Researcher: The target is a PemK/MazF family toxin from a type II toxin-antitoxin system of Weissella cibaria. Its sequence is: MNKNRFSFGDVIYADFGEIPDESHPNHEQAGRRPAVVVSNGDEVKGNYLLTVVPITNSNQNRNPFSIDLSSYDVSHVTGNILINQLRTIDKDARNVKFLVTLTDPELLEELKYSMKLWMGLVE

The starting design is an 83-residue minibinder: MSEEAREKFASFLESFVSTLFFQFKSDDSMSPDDAFDMFLSFVDVIRAVIDDPEEREEAEEFFEEAMKAFEKLLEEEERRRRR

This is the structural model for those sequences.
């Protein structure tokens, strides 16, 4: 799919940079992987920018800032949304490609709540 | 905001500024204006998740401080790049 404008709840693939190795461990998510768009579209000057939270298949049972997608009926994407690895990326530089849009209102509310929790805005 | 929330939010913003600055340092093709646009885009995401108008207004003071810190870092790095 050749979508070039993204909104909150869209899932995309993007290139997240170098894959860590054993001599320089990096806990950040790297490589090409899915992510959820959390920015609100293209009204700001930086409409070439997206703010996203990456998705991993790694076990996140002890990560309070993760959302397990298996708890929701979501097509074409599995794994855990990592709220605490939120980042802003350039659409073209990161080779962004659309996958699917999340439409479950409970999932979208959980995403917003988890973002507030990570930011320290809720208890 | 409670005092605990204010401390956590300030710490969060410091981490965000550091992360964004690292992205800027890692990409010689990114101008300071590009990096600043990324900062503003991220601030807009934070504004969108704050429902309470009083909290939203209070957060603006934190955004101003983070913006000043980020601008200083960008200016310093730009001077280093020109040597």
């Amino acid at each position: 799919m050749n979508k070039n404008r993204f909104s909150f709840g869209d899932v995309i693939y993007a290139d997240f940079g170098e894959i860590p190795d054993e001599s320089h461990p990096n806990h950040e998510q790297a490589g090409r992987r899915p992510a959820v768009v959390v920015s609100n579209g293209d009204e700001v000057k930086g409409n070439y920018l997206l703010t996203v939270v990456p998705i991993t298949n790694s076990n996140q049972n002890r990560n309070p800032f993760s959302i397990d997608l298996s708890s929701y009926d979501v097509s074409h994407v599995t794994g855990n949304i990592l709220i605490n690895q939120l980042r802003t990326i350039d659409k073209d530089a990161r080779n962004v490609k659309f996958l699917v849009t999340l439409t479950d209102p409970e999932l979208l509310e959980e995403l917003k709540y988890s973002m507030k929790l990570w930011m320290g805005l809720v208890e | 905001m409670s005092e605990e929330a204010r401390e956590k939010f300030a710490s969060f913003l410091e981490s965000f500024v550091s992360t964004l600055f690292f992205q800027f340092k890692s990409d010689d093709s990114m101008s300071p204006d590009d990096a600043f646009d990324m900062f503003l885009s991220f601030v807009d995401v934070i504004r969108a998740v704050i429902d309470d108008p009083e909290e939203r207004e209070e957060a603006e003071e934190f955004f101003e401080e983070a913006m000043k810190a980020f601008e200083k870092l960008l200016e310093e790095e730009e001077r280093r790049r020109r040597r």

How does it sit on the toxin?

Modeller: The structures and binding outcomes here are all computed, not measured. The binder's second helix supplies most of the interface. Its M38 rests on target L49 and T88, F42 on target L86, V45 on target V38, S39 and T51, I46 on target M119, and V49 on target M115 and K116. In the following loop, I50 meets target L121 and D51 forms a salt bridge with target K116. From the first helix, K8 lies against target G120, F9 against target L121, and F12 against target W118 and M119.

Researcher: What happens with F to L at position 12?

Modeller: The design is expected to be a much weaker binder. F12 lays its ring against target W118 and M119, and with leucine there is no reliable placement of the binder. The smaller side chain probably cannot replace a broad aromatic face against tryptophan and methionine. The starting design remains the parent sequence, on which swaps are made.

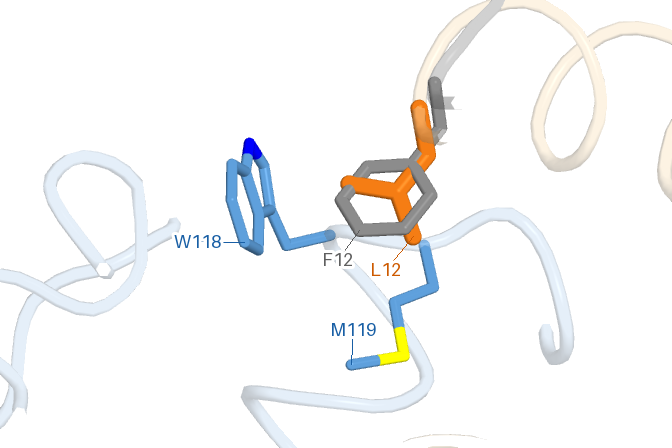
F to L at position 12, overlaid on the earlier pose, with the old side chain gray, the new one orange, and target W118 and M119 blue. These views use one predicted model apiece and draw its polar contacts as dashes; the text follows the consensus of the predictions, so the two can differ.

Researcher: And V to A at position 45?

Modeller: Computed binding goes up sharply, and this becomes the parent sequence. Alanine still touches target V38, S39 and T51. Elsewhere, binder D37 gains packing and a hydrogen bond with target Y48, and binder M1 reaches target L121, although D51 loses its salt bridge. A plausible reading is that the branched valine crowds this spot, while a methyl group lets the helix settle.

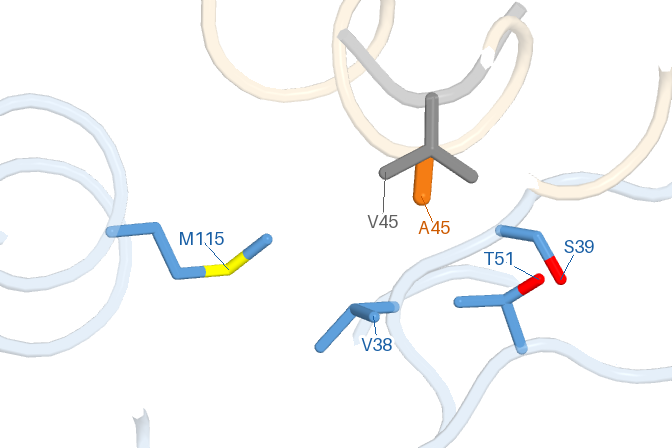
V to A at position 45, with target V38, S39, T51 and M115.

Researcher: What about A to N at position 48?

Modeller: It is favored by the calculation and carried forward. Asparagine keeps alanine's contact with target F8 and adds hydrogen bonds to target N40 and the backbone of target V38, so its amide appears to suit these polar groups. Binder D44 stops touching target N40, but close approaches between like charges also disappear: binder D44 with target D42, and binder D51 with target E109.

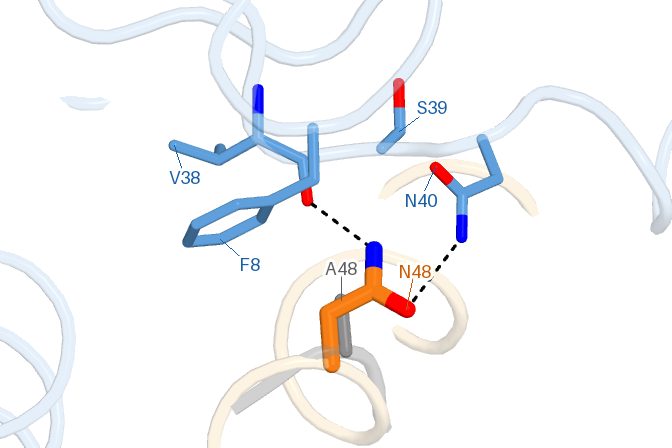
A to N at position 48, with target F8, V38, S39 and N40.

Researcher: How does F to V at position 21 fare?

Modeller: The prediction is essentially unchanged, so the parent sequence stays. Neither residue at this first-helix position has a consistent contact with the target, which likely explains the indifference.

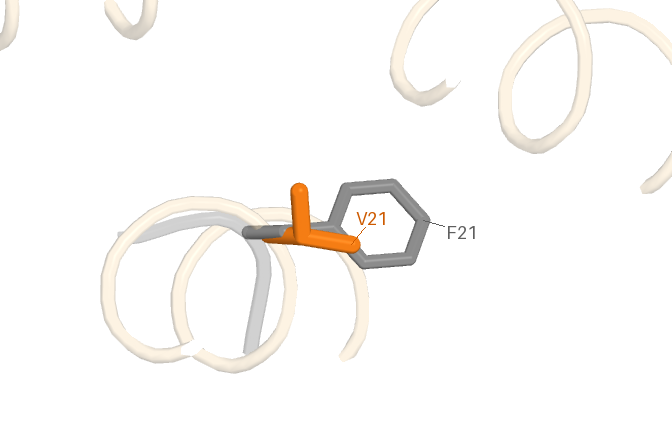
F to V at position 21, with no target residue near enough to draw.

Researcher: Take K to E at position 8, F to V at position 42 and I to V at position 46 together.

Modeller: Computed binding holds about level, and the swaps are not kept. E8 only grazes target G120, where lysine rests, and V42 loosens the contact with target L86. V46 still meets target M119. Binder F16 now touches target L86, perhaps compensating for the missing ring, but the individual effects cannot be separated.

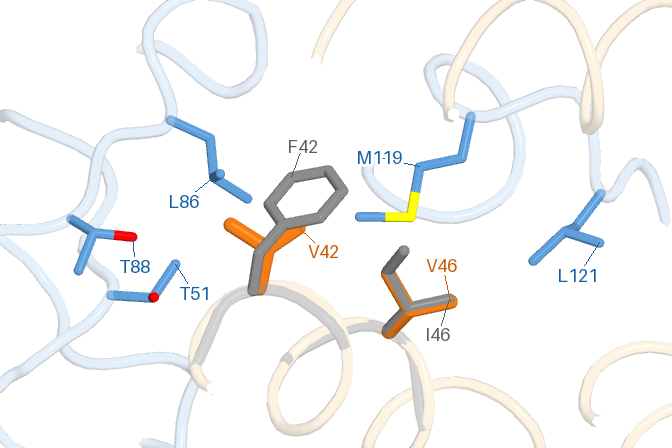
F to V at position 42 and I to V at position 46, with target T51, L86, T88, M119 and L121.

Researcher: What does R to Y at position 47 do?

Modeller: It is expected to reduce affinity, so R47 stays. Arginine on the second helix forms a salt bridge with target E43, whereas neutral tyrosine hardly reaches that residue. The bridge from binder E55 to target K116 also goes. Lost charge pairing is the likely cost.

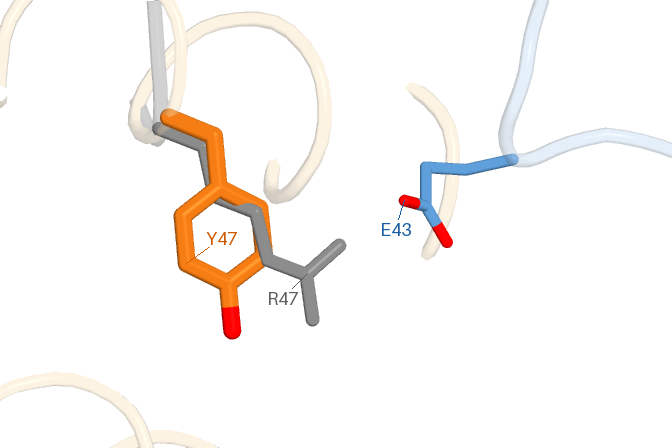
R to Y at position 47, beside target E43.

Researcher: And A to T at position 45?

Modeller: That design comes out far behind in the prediction and is dropped. Threonine touches target V38 and hydrogen-bonds to target T51, but loses alanine's contact with target S39. Binder S41 also loses its backbone hydrogen bond with target T51. Threonine is branched like valine, which suggests that the extra bulk costs more than its hydrogen bond returns.

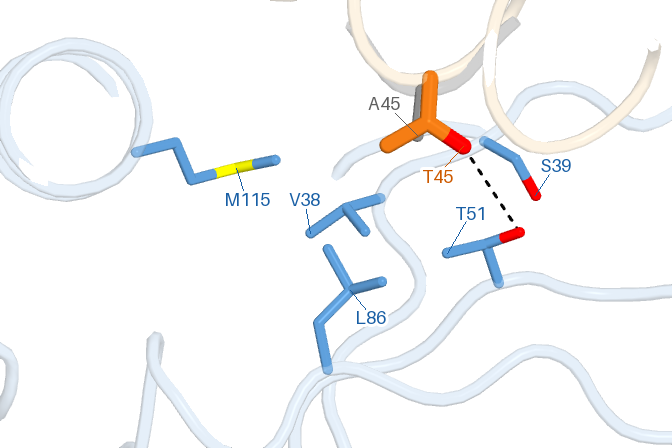
A to T at position 45, with target V38, S39, T51, L86 and M115.

Researcher: What about M to L at position 1?

Modeller: Computed binding goes down, and methionine is retained. Either residue at the binder's tip lies against target L121. Binder D51 comes near the like-charged target E109, but that also happens with the neutral swap at position 21, so the contacts don't explain this result.

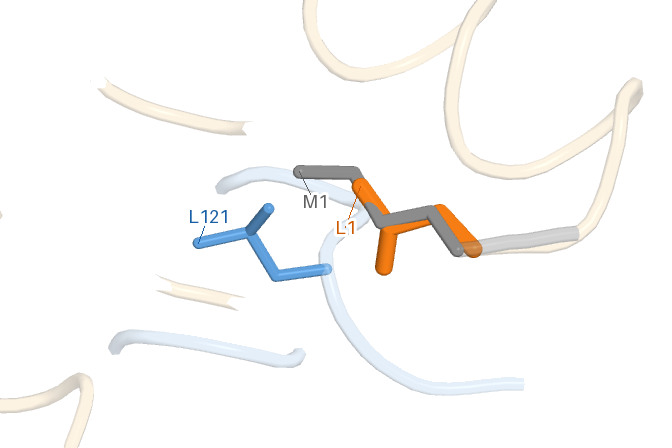
M to L at position 1, beside target L121.

Researcher: Suppose a design has D to T at position 44, V to I at position 49 and E to D at position 55.

Modeller: It is strongly disfavored by the calculation, leaving the parent sequence as it is. Binder D44 hydrogen-bonds to the backbone of target N40 and G41, while threonine merely touches target V44. In the third helix, the shorter D55 loses glutamate's salt bridge to target K116, though binder D51 picks one up. I49 keeps target F8 and M115 but exchanges K112 and K116 for M119, and binder D37 lets go of target V44 and Y48. The lost polar contacts may matter, but no single swap can be blamed.

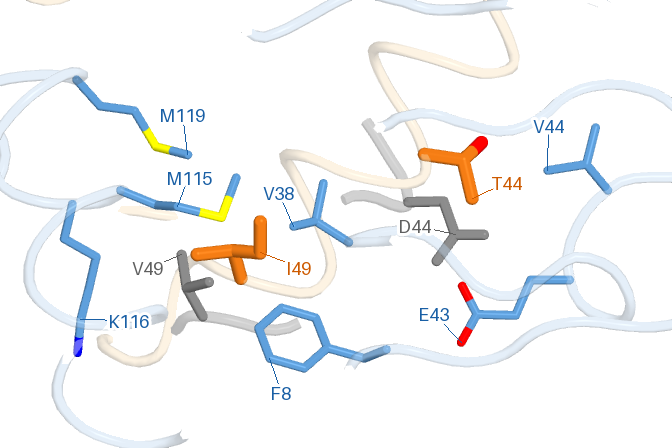
V to I at position 49 and D to T at position 44, with target residues including F8, E43, V44, M115 and M119.

Researcher: How about F to D at position 12, M to L at position 38 and S to M at position 41?

Modeller: This is expected to be a far weaker binder and is set aside. It has no dependable bound arrangement, so the new contacts are unknown. In the parent sequence, F12 covers target W118 and M119, M38 meets target L49 and T88, and S41 hydrogen-bonds to target T51. Putting a charge against a hydrophobic patch could hurt, as could replacing a small hydroxyl side chain with a long nonpolar one.

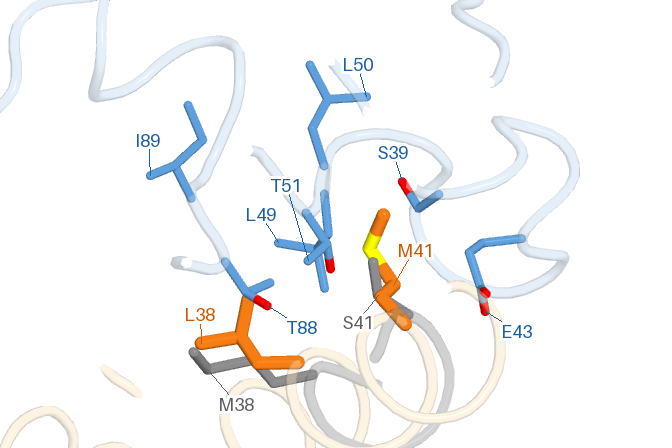
S to M at position 41 and M to L at position 38, with target residues including L49, T51 and T88.

Researcher: What comes of L to R at position 40?

Modeller: Predicted affinity hardly moves, and L40 stays. Leucine on the second helix only brushes target E43 and V44. Arginine lies against E43 without forming a salt bridge, so a nearby opposite charge is apparently not enough.

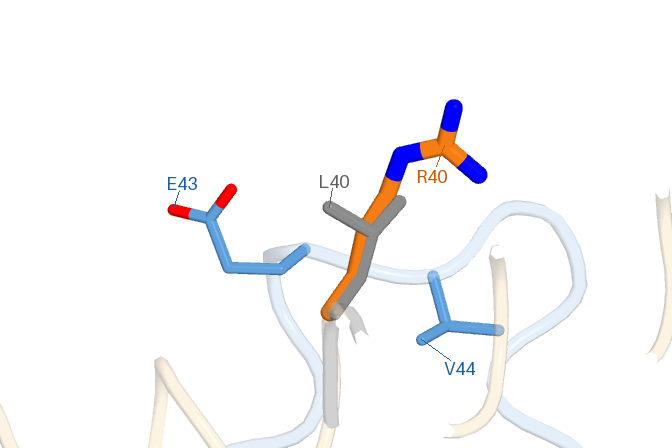
L to R at position 40, with target E43 and V44.

Researcher: Consider A to V at position 5, D to R at position 34 and V to I at position 49.

Modeller: Together they are expected to enhance affinity, and all three enter the parent sequence. Where A5 skims target G120, the larger valine rests on target L121 and E123. D34 has only a glancing contact with target Y48, while arginine forms a salt bridge with target D90. I49 keeps valine's contacts with target F8, K112, M115 and K116, and adds a backbone hydrogen bond to K116. Each could contribute, but the credit belongs to the set.

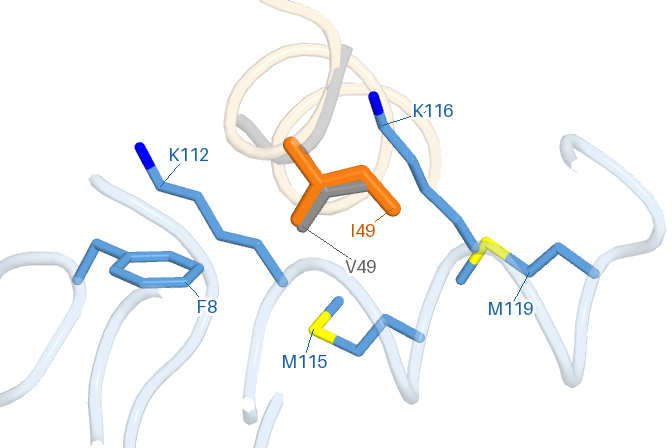
V to I at position 49, with target F8, K112, M115, K116 and M119.

Researcher: And R to K at position 34?

Modeller: The two come out about even in the prediction, so arginine remains. Lysine loses the packing against target D90 but preserves the salt bridge, suggesting that either positive side chain serves here. Binder I49 loses its backbone hydrogen bond at no evident cost.

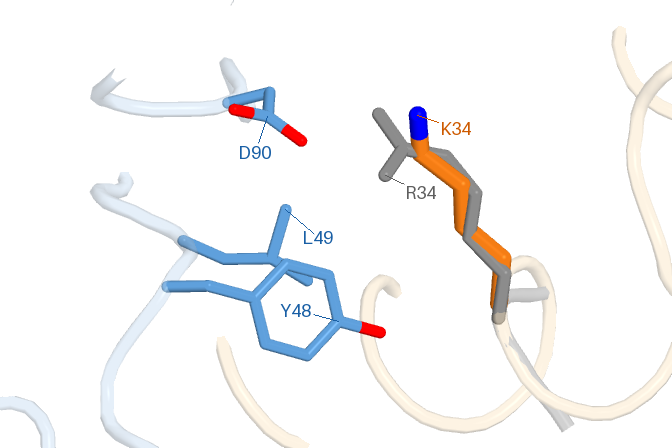
R to K at position 34, with target Y48, L49 and D90.

Researcher: What does I to Q at position 49 give?

Modeller: Computed binding goes down steeply, and I49 is retained. Isoleucine sits among target F8, K112, M115 and K116, whereas the glutamine design cannot be placed with confidence. A polar amide is probably a poor match for the aromatic ring, the methionine and the lysines' hydrocarbon stems.

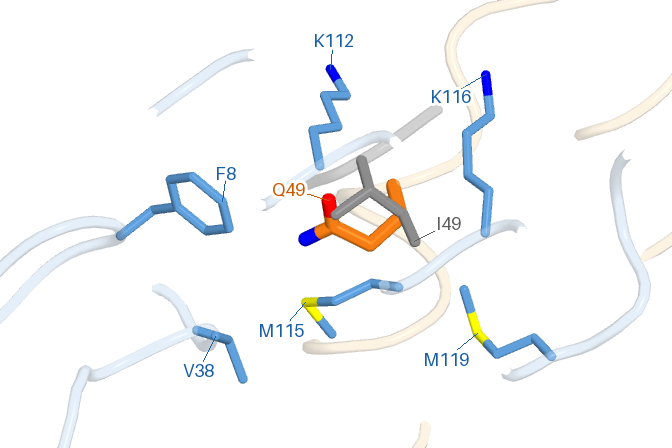
I to Q at position 49, with target F8, V38, K112, M115, K116 and M119.

Researcher: What about F to E at position 9, A to L at position 45 and E to A at position 55?

Modeller: The combination is expected to reduce affinity greatly and is not kept. In the parent sequence, F9 rests on target L121, A45 fits against target V38 and T51, and E55 only grazes target K116 and L121. The new design's position on the target is uncertain. Crowding at 45 would fit the earlier designs, but the new charge at 9 could also be responsible.

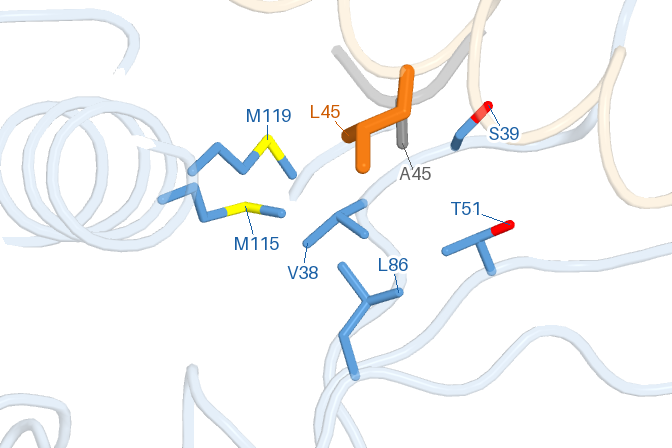
A to L at position 45, with target V38, S39, T51, L86, M115 and M119.

Researcher: How does F to A at position 42 do?

Modeller: The calculation shows no clear preference, and F42 stays. Alanine gives up the ring's contact with target L86 and scarcely reaches target T51 and T88. As with the earlier design carrying valine here, the ring seems dispensable despite lying in the interface.

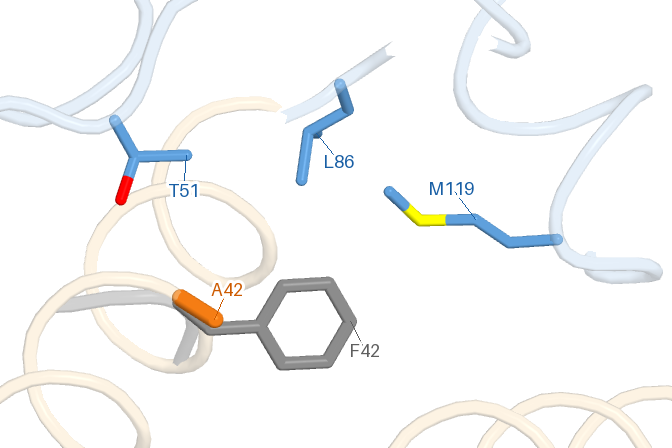
F to A at position 42, with target T51, L86 and M119.

Researcher: And E to K at position 4, D to E at position 44 and A to F at position 45?

Modeller: That design is heavily disfavored by the calculation and is discarded. K4 removes a like-charge pairing with target E123, but E44 loses aspartate's hydrogen bonds to the backbone of target N40 and G41. F45 touches more than alanine does, extending to target L86, M115 and M119, yet binder D37 loses its packing on target V44 and Y48, and binder S41 its backbone hydrogen bond with target T51. The ring may wedge the helix away, though its effect isn't isolated.

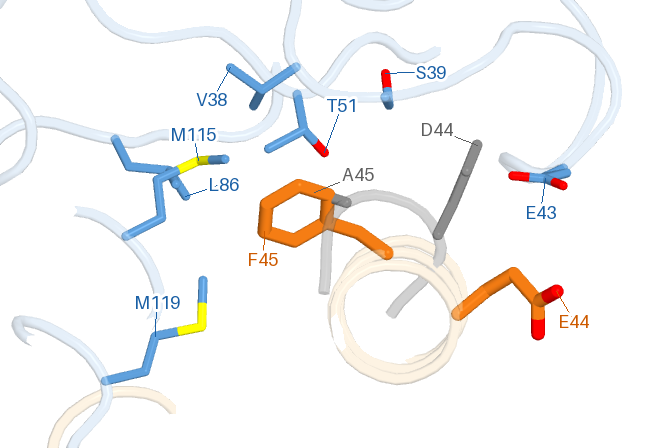
A to F at position 45 and D to E at position 44, with target residues including V38, E43, T51, L86 and M119.

Researcher: Which design is best overall?

Modeller: The one combining A to V at position 5, D to R at position 34, V to A at position 45, A to N at position 48 and V to I at position 49. It comes out far ahead of the start in the prediction, with a confidently modelled interface. Its sequence is: MSEEVREKFASFLESFVSTLFFQFKSDDSMSPDRAFDMFLSFVDAIRNIIDDPEEREEAEEFFEEAMKAFEKLLEEEERRRRR

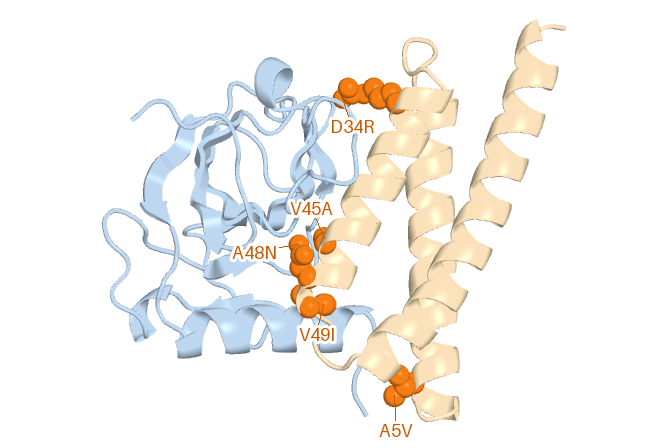
The final complex, with the target pale blue, the binder pale orange and side chains that differ from the start as orange spheres.

Researcher: So what does this target want from a binder?

Modeller: The predictions favor a helix with a very small side chain, alanine, at binder position 45, facing target V38 and T51. They also favor an aromatic ring at 12 against target W118 and M119, and a branched hydrophobic residue at 49 against target F8 and M115.

Among polar residues, they favor asparagine at 48 to hydrogen-bond with target V38 and N40, and arginine at 47 to pair with target E43. Arginine or lysine at 34 opposite target D90 also appears suitable. Its benefit, like that of binder V5, S41 and D44, is inferred only from combined swaps. Methionine is preferred to leucine at 1 for unclear reasons, while 21, 40 and 42 tolerate the swaps tried.

The calculations argue against added bulk at 45, a polar side chain at 49, and removing the ring at 12 or the positive charge at 47.